# Reshaping a nanobody against a thiamine biosynthesis protein

The surface this nanobody covers is a patch of strands and neighboring loops on a thiamine biosynthesis protein from Porphyridium, where greasy side chains sit beside acidic ones. Every structure and binding effect described here is a computed estimate, not a measurement, and only experiments could confirm it.

Target, possibly one domain of the protein: METKSYIFDNRIRIKLNGEFFSCSTNFSIANLIDYLDFQSEKVILEHNSKLVHSNEFHQSFLKDGDNVEIVTIVGGG

Starting nanobody: QVQLVETGGGLVQPGGSLRLSCTASGFTFSDHIMTWYRQAPGKQRELVAVILSSGSYTNYTDSVRGRFTISRDNTKNMVYLQMNSLKPEDTAVYYCNVGRGSSWGQGTQVTVSS

Computed backbone of the complex, before any changes:
């Protein structure tokens, strides 16, 4: 049995609304929305210039170098 | 620094039309979602319309759906709002914005009145 001891930088870096955001590998868009404390049904989201509907958030995963744009659909400024 | 300049507002009778324009600079325009907001006196700023970075998807608040059309020209760094069938309740200052939501232009006044 091979014993593997990895010290990896398991972090990825994405661009979120024009600013860098660091997260773990296997981070989904649903995880991102939860981290930001948004409600999935109240956002419009582009992942690499493609619309991602809220029912796809849990199956959509971030990769290093991705671009994410989020607009919240909440009243007022 | 982000700069947003809204134009095209004015006084119009109910049922009339206006086309708002927004010139954007200070960021890579084609990478960002663009929005229109409006603010009536004494009210909070509200989302009116949103357009994805490529222009392939748009969405609207219910009160303007079917009457307003957002569009963009990524070669000119412009976003537009075509407003048809205007009603007095559309009276507000209109602002465009980029997905960050923190930089605002002066806005353009739209007044719908007989």
């Amino acid at each position: 049995m091979e014993t593997k001891s990895y010290i990896f930088d398991n972090r990825i870096r994405i661009k979120l609304n024009g600013e860098f955001f660091s997260c773990s590998t296997n981070f989904s868009i649903a995880n991102l929305i939860d981290y930001l404390d948004f409600q999935s049904e109240k956002v419009i989201l582009e992942h690499n210039s493609k619309l991602v509907h809220s029912n796809e958030f849990h199956q959509s995963f971030l990769k290093d170098g991705d671009n994410v744009e989020i607009v919240t659909i909440v009243g007022g400024g | 620094q982000v700069q947003l300049v809204e134009t095209g507002g004015g006084l119009v009778q109910p049922g009339g039309s206006l086309r708002l324009s927004c010139t954007a600079s200070g960021f890579t325009f084609s990478d960002h979602i663009m929005t229109w907001y409006r603010q009536a006196p004494g009210k909070q700023r509200e989302l009116v319309a949103v357009i994805l970075s490529s222009g392939s998807y748009t969405n609207y608040t219910d009160s303007v759906r079917g009457r307003f059309t957002i569009s963009r020209d990524n070669t000119k760094n412009m976003v537009y709002l075509q407003m048809n069938s205007l009603k007095p309740e559309d009276t507000a200052v209109y602002y465009c914005n980029v997905g960050r939501g923190s930089s605002w232009g002066q806005g353009t006044q739209v007044t719908v009145s007989s």

Residues are numbered sequentially along each chain. On the target, Ile44, Glu46, Glu69, Val71 and Thr72 lie in strands, while Asn17, Gly18, Ser49, Leu51 and the stretch from Ile73 to Gly76 lie in loops. In the starting model, CDR1 of the binder supplies His32, which hydrogen-bonds to the target's Glu69, and Ile33, which sits against Glu46, Glu69 and Val71 while its backbone bonds to Glu69. Thr35 also meets Val71. In CDR2, Val50 rests on Ile44, Leu52 on Glu46 and Leu51, and Tyr57 on Leu51, while Ser53 hydrogen-bonds to Glu46 through both side chain and backbone. Framework residue Leu47 reaches Ile73. This design is the first baseline.

Step 1. The mutations are Asp31 to Glu in CDR1 and Ser53 to Asn in CDR2. The pair comes out behind in the prediction, and the baseline stays. Asp31 makes only slight contact with the target's Glu69, whereas Ser53 holds Glu46 with two hydrogen bonds. The variant has no reliably modelled pose, so its new contacts are unknown. Asn is polar like Ser but larger, and that extra size may disturb the fit at Glu46.

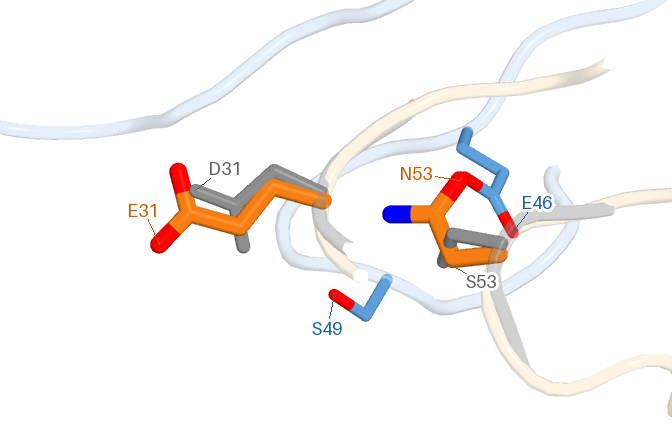
Asp31 to Glu and Ser53 to Asn, laid onto the earlier pose near target residues Glu46 and Ser49, with old side chains gray, new ones orange and the target's residues blue. Only one of the repeated predictions is pictured each time, with dashes for its possible hydrogen bonds; the text follows the consensus of the predictions, so the two can differ.

Step 2. Ile33 to Trp in CDR1 is combined with Ser53 to Asn. In the prediction this variant also comes out behind, leaving the baseline unchanged. Ile33 is a compact side chain enclosed by the target's Glu46, Glu69 and Val71, and Ser53 again gives up its place at Glu46. The model cannot place the variant with confidence. Trp is much bulkier than Ile, so crowding at position 33 is a plausible reason, though the two mutations cannot be separated.

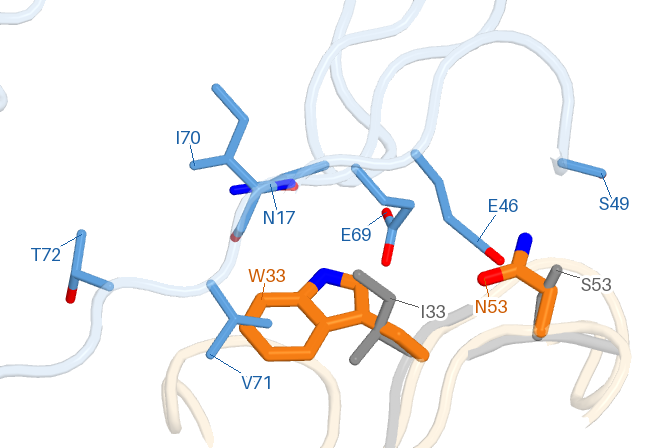
Ile33 to Trp and Ser53 to Asn, laid onto the earlier pose among target residues including Glu46, Glu69 and Val71.

Step 3. Here Ile33 becomes Lys, and Gly99 in CDR3 becomes Asn. The prediction puts the double mutant behind the baseline, which is kept. Gly99 only brushes the target's Glu69, Ile70 and Val71, so the larger established contact at stake is that of Ile33. No dependable pose shows where either new side chain goes. A positive charge might be expected to suit Glu46 and Glu69, but Lys is also longer than Ile and may not fit where Ile33 sits.

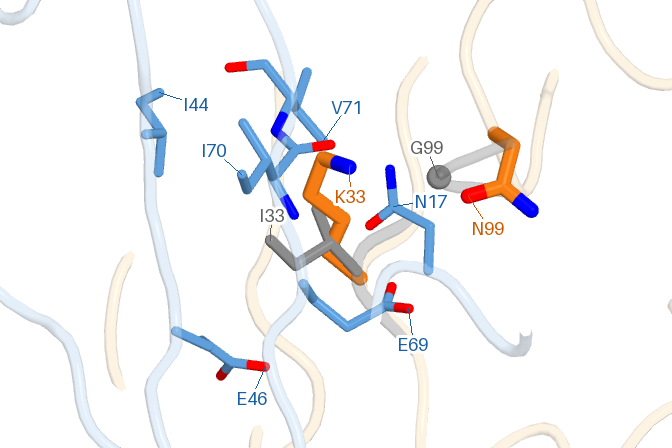
Ile33 to Lys and Gly99 to Asn, laid onto the earlier pose near target residues including Asn17, Glu46, Glu69 and Val71.

Step 4. Ile33 to Phe is paired with Asn59 to Asp in CDR2. Predicted binding comes out behind, and the baseline carries on. Asn59 has only a light touch on the target's Ile44, while Ile33 packs between acidic and greasy neighbors. The variant's arrangement is too uncertain to read. Phe keeps the greasy character of Ile but adds a large ring, so size may again be the difficulty; the new negative charge at position 59 could contribute too.

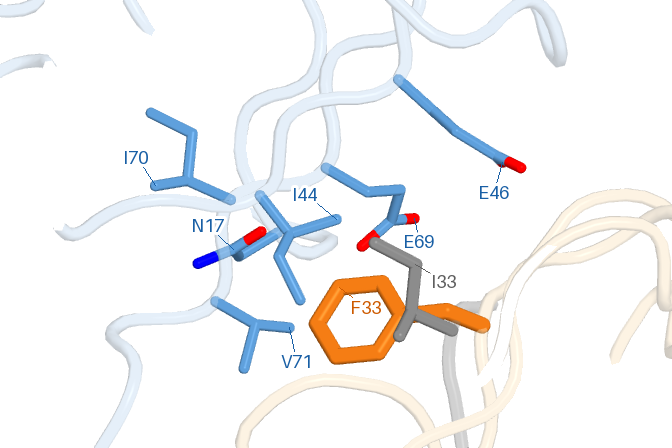
Ile33 to Phe near target residues including Ile44, Glu46, Glu69 and Val71.

Step 5. The mutations are Asp31 to Leu and Tyr57 to Phe, in CDR1 and CDR2. The variant comes out level with the baseline in the prediction and is not carried forward. Leu31 makes light contact with the target's Glu46, Ser49 and Glu69, where Asp31 grazed Glu69 alone. At position 57, Tyr rests on Leu51 and Phe on Ile44, in a pose that has shifted. One greasy partner replaces another, which may be why little changes overall.

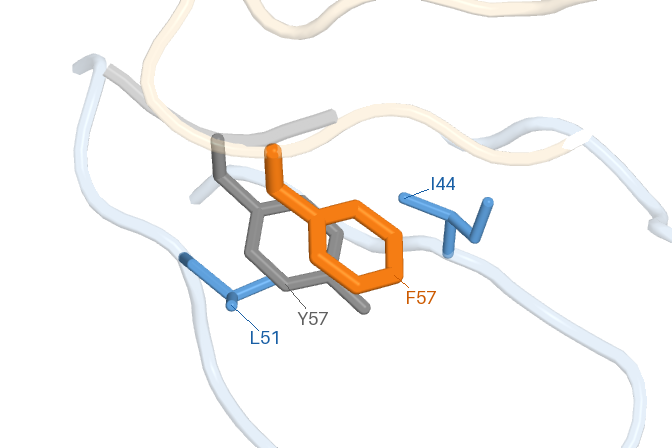
Tyr57 to Phe near target residues Ile44 and Leu51.

Step 6. Ile33 to His joins Arg100 to Asn in CDR3. This pair comes out behind in the prediction, so neither mutation is retained. Arg100 has just a slight contact with the target's Asn17; Ile33 has the fuller set with Glu46, Glu69 and Val71. What replaces them cannot be read from the uncertain model. His puts a polar ring where a compact, greasy side chain had been, which may suit the space poorly.

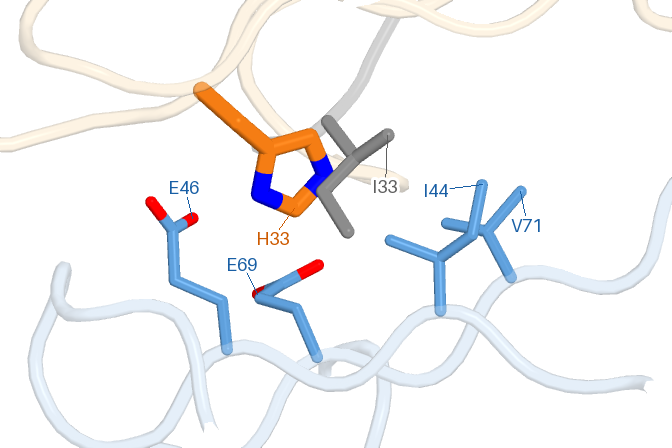
Ile33 to His near target residues Ile44, Glu46, Glu69 and Val71.

Step 7. Two neighbors in CDR2 change together, Ser53 to Ile and Ser54 to Lys. The prediction has them behind, and the baseline holds. Ser53 bonds to the target's Glu46, which Ser54 merely grazes. The variant yields no trustworthy pose. Ile cannot replace the hydrogen bond made by the Ser53 side chain, a likely cost beside an acidic residue, and the positive charge of Lys54 evidently does not make up for whatever is lost.

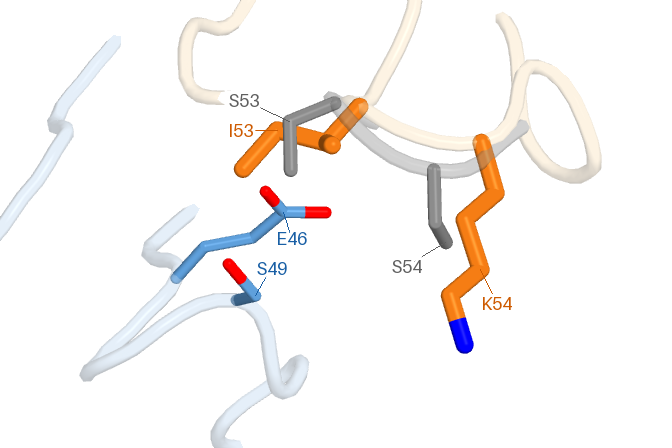
Ser53 to Ile and Ser54 to Lys near target residues Glu46 and Ser49.

Step 8. CDR1 takes both mutations, Asp31 to Asn and Ile33 to Thr. The result comes out level in the prediction, and the baseline remains in place. Asn31 lightly touches the target's Asn67 and Glu69. Thr33 still packs on Glu69 and Val71 and now hydrogen-bonds to Glu46, although the backbone bond to Glu69 is gone. The pose shifts, and Leu47 gains contact with Val71. Thr is compact and can bond to an acid, which may offset the loss of greasy surface.

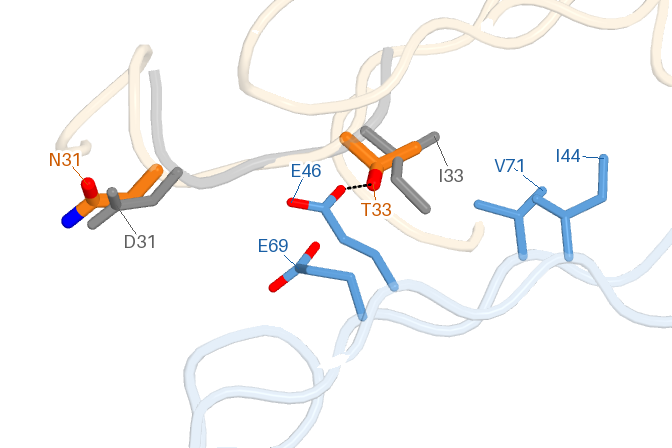
Asp31 to Asn and Ile33 to Thr near target residues Ile44, Glu46, Glu69 and Val71.

Step 9. In CDR2, Leu52 becomes Met and Ser53 becomes Pro. The double mutant comes out behind the baseline in the prediction and is dropped. Leu52 packs on the target's Glu46 and Leu51, next to the hydrogen bonds of Ser53. The model gives no clear view of the new contacts. Met remains greasy, but Pro has no polar side chain to offer Glu46, so the change at 53 is the easier one to suspect.

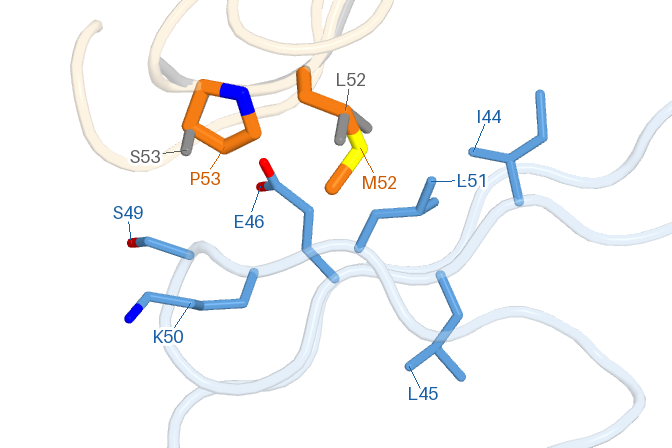
Leu52 to Met and Ser53 to Pro, laid onto the earlier pose near target residues including Glu46, Ser49 and Leu51.

Step 10. Both mutations fall in CDR3, Gly99 to Asn and Arg100 to Gln. Together they come out ahead in the prediction, and both are carried forward into a new baseline. Asn99 packs on the target's Asn17, where Gly99 had only light contacts elsewhere. Arg100 had grazed Asn17; Gln100 hydrogen-bonds to Glu69. The pose shifts, bringing Val50 onto Val71 and Tyr57 onto Ile44. Polar, uncharged side chains seem able to serve this part of the surface, though the share of each is unknown.

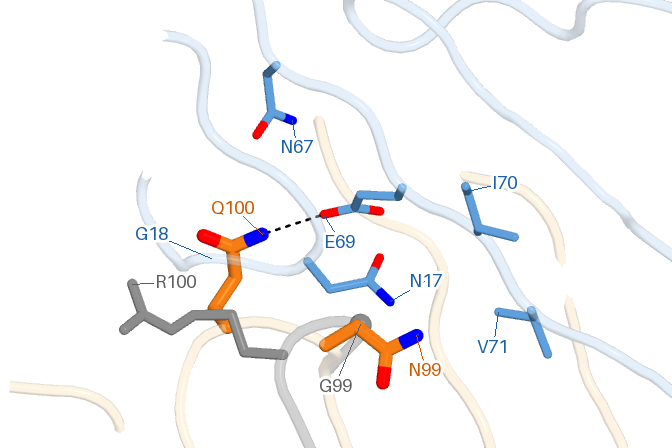
Gly99 to Asn and Arg100 to Gln, with the old binder laid onto the new pose near target residues including Asn17, Glu69 and Val71.

Step 11. His32 to Phe in CDR1 is tried with Asn99 to Ser. The variant comes out behind in the prediction, so the baseline keeps His32 and Asn99. Phe32 packs on the target's Gly18 and Glu69 but loses the hydrogen bond His32 made to Glu69. Ser99 bonds to Glu69 instead of packing on Asn17, and Gln100 gains contacts with Thr72. A greasy ring is a poor partner for an acid, which may outweigh the new polar contacts.

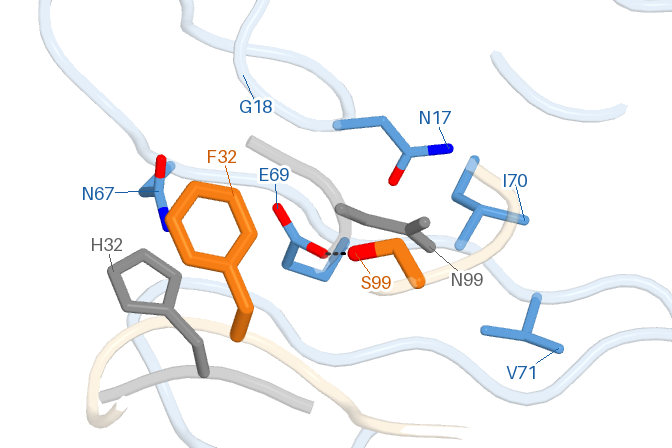
His32 to Phe and Asn99 to Ser near target residues including Asn17, Gly18 and Glu69.

Step 12. Val50 to Thr in CDR2 comes with Asn99 to Gly. The prediction finds the pair level with the baseline, which therefore stays. Val50 packs on the target's Val71, and Thr50 on Ile44. Gly99 gives up the packing on Asn17 for a faint contact with Val71, while Gln100 gains hydrogen bonds to Thr72. These gains may balance the losses, and the packing of Asn99 does not look indispensable in this combination.

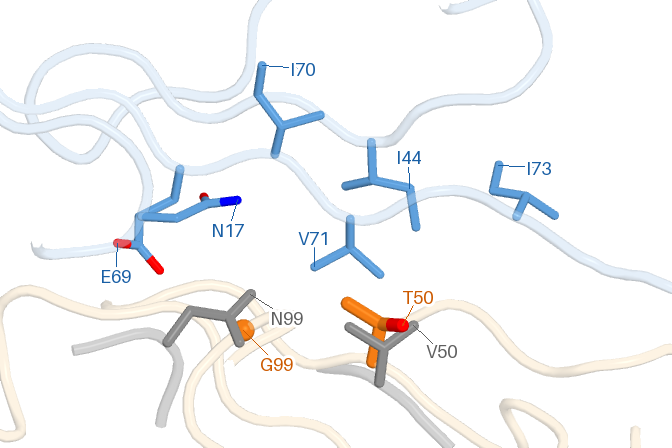
Val50 to Thr and Asn99 to Gly near target residues including Asn17, Ile44 and Val71.

Step 13. Asn99 to Gly returns, now with Gln100 to Thr. This time the variant comes out behind in the prediction, and both baseline residues are kept. Gly99 again leaves the target's Asn17. Thr100 bonds to Asn17 and packs on Val71, but the bond from Gln100 to Glu69 disappears. Thr is shorter than Gln, and losing that polar contact may matter. The level result for Gly99 in the previous step makes position 100 the likelier source, without proving it.

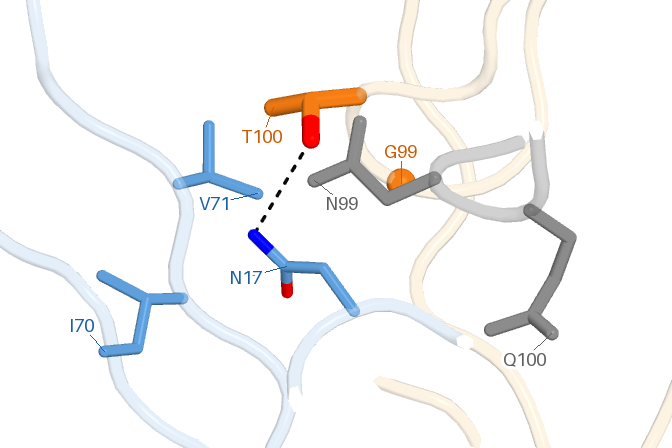
Asn99 to Gly and Gln100 to Thr, with the old binder laid onto the new pose near target residues Asn17, Ile70 and Val71.

Step 14. In CDR2, Leu52 becomes Ala and Ser53 becomes Arg. Predicted binding comes out behind, and the baseline is unaltered. Ala52 keeps only light contact with the target's Ile44 and Glu46, losing the packing on Leu51. Arg53 retains its backbone bond to Glu46 and its side-chain bond to the backbone of Ser49, but the side-chain bond to Glu46 is replaced by packing. The opposite charge evidently does not rescue the pair; the bulk of Arg may be a drawback.

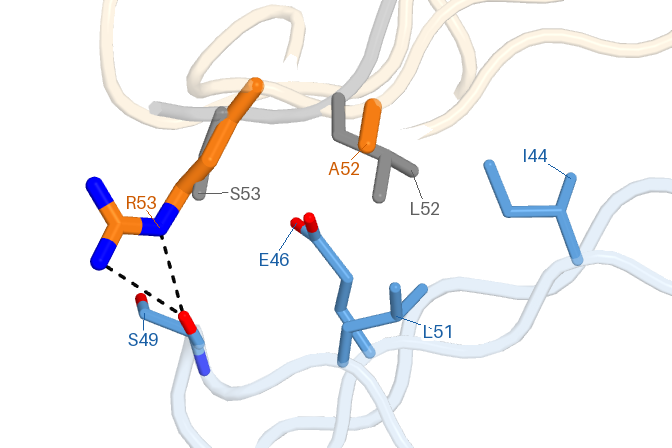
Leu52 to Ala and Ser53 to Arg near target residues Ile44, Glu46, Ser49 and Leu51.

Step 15. Leu52 to Ser and Tyr57 to Phe are made together in CDR2. The variant comes out far ahead in the prediction, and both mutations join the baseline. Ser52 only grazes the target's Ile44, Glu46 and Leu51, where Leu52 had packed firmly. Phe57 packs on both Ile44 and Leu51, while Tyr57 reached Ile44 alone, and Ile33 also gains Ile44. Phe is less polar than Tyr and may suit these greasy neighbors better, but the contacts do not account for so large a gain.

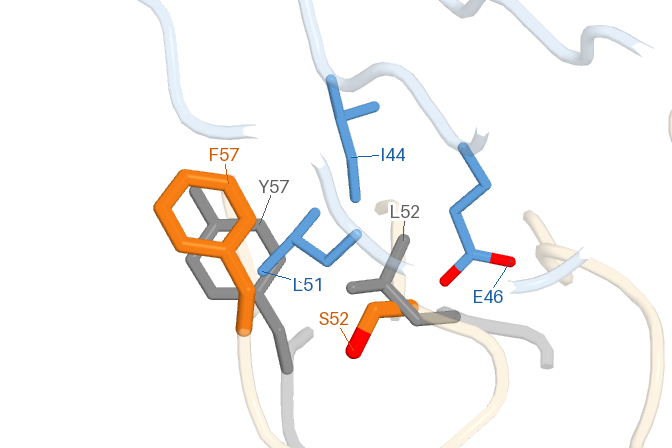
Leu52 to Ser and Tyr57 to Phe near target residues Ile44, Glu46 and Leu51.

Step 16. The CDR1 mutations are Asp31 to Pro and Ile33 to Phe. They come out far behind in the prediction, and the baseline is retained. By now Asp31 packs on the target's Ser49 and bonds to its backbone through its own backbone, while Ile33 touches Ile44, Glu46, Glu69 and Val71. No believable pose emerges for the variant. The larger ring of Phe may again be hard to fit at position 33, with Pro31 a possible second problem.

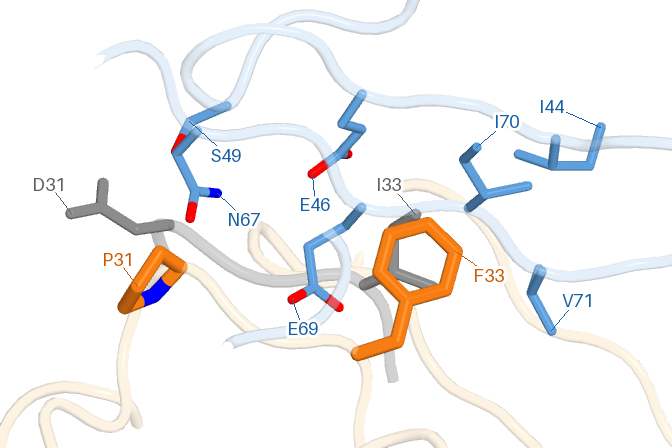
Asp31 to Pro and Ile33 to Phe near target residues including Ile44, Glu46, Ser49 and Glu69.

Step 17. Ser53 to Asn is combined with Asn99 to His. The pair comes out far behind in the prediction, and the baseline stands. Asn53 keeps the backbone bond to the target's Glu46 and the side-chain bond to the backbone of Ser49, but its side chain now packs on Glu46 instead of bonding to it. His99 gains packing on Asn17 and Val71, where Asn99 had light contacts. Losing the polar contact at Glu46 may weigh more than that added packing.

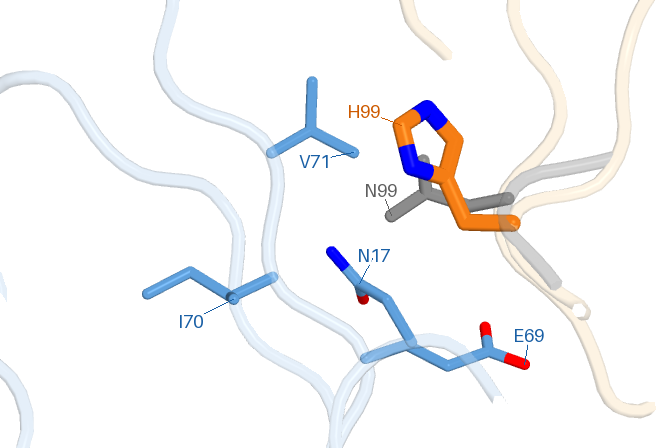
Asn99 to His near target residues Asn17, Glu69, Ile70 and Val71.

The best design overall is thus the baseline from step 15, carrying Leu52 to Ser, Tyr57 to Phe, Gly99 to Asn and Arg100 to Gln. It comes out far ahead of the starting nanobody in the prediction, with moderate confidence in its modelled interface.

Final nanobody: QVQLVETGGGLVQPGGSLRLSCTASGFTFSDHIMTWYRQAPGKQRELVAVISSSGSFTNYTDSVRGRFTISRDNTKNMVYLQMNSLKPEDTAVYYCNVNQGSSWGQGTQVTVSS

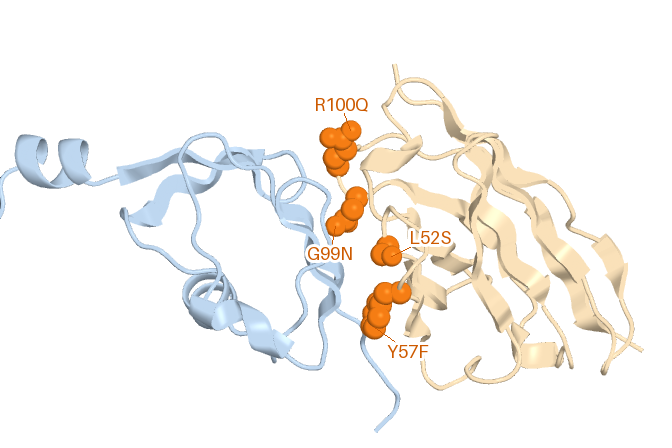
The whole final complex, with the target pale blue, the binder pale orange and the side chains that differ from the start shown as orange spheres.

What this target wants, as far as the predictions show, is a compact, mostly greasy core flanked by small polar groups that meet its acids. Position 33 carries much of that core. Ile is favored there, Thr is tolerated alongside Asn31, and the variants with Trp, Lys, Phe or His all fall behind, so large or long side chains are best avoided. Position 53 favors Ser, whose side chain bonds to Glu46 and to the backbone of Ser49; every variant with Asn, Ile, Pro or Arg there loses ground, though always beside another mutation.

Around these anchors, His32 appears useful for its bond to Glu69, and Val50 for its packing on Ile44, Val71 and Ile73, although Thr50 is tolerated in one pairing. Phe57 suits the greasy pair Ile44 and Leu51, but its benefit was seen only together with Ser52, and neither can claim the gain alone. In CDR3, the predictions favor Asn99 with Gln100, again as a pair; Gly99 can be neutral, and shortening Gln100 to Thr looks unhelpful. Finally, adding positive charge to answer Glu46 and Glu69 is not a reliable shortcut here, since every variant that introduced Lys or Arg comes out behind. The predictions favor a close fit and well-placed polar groups over charge alone.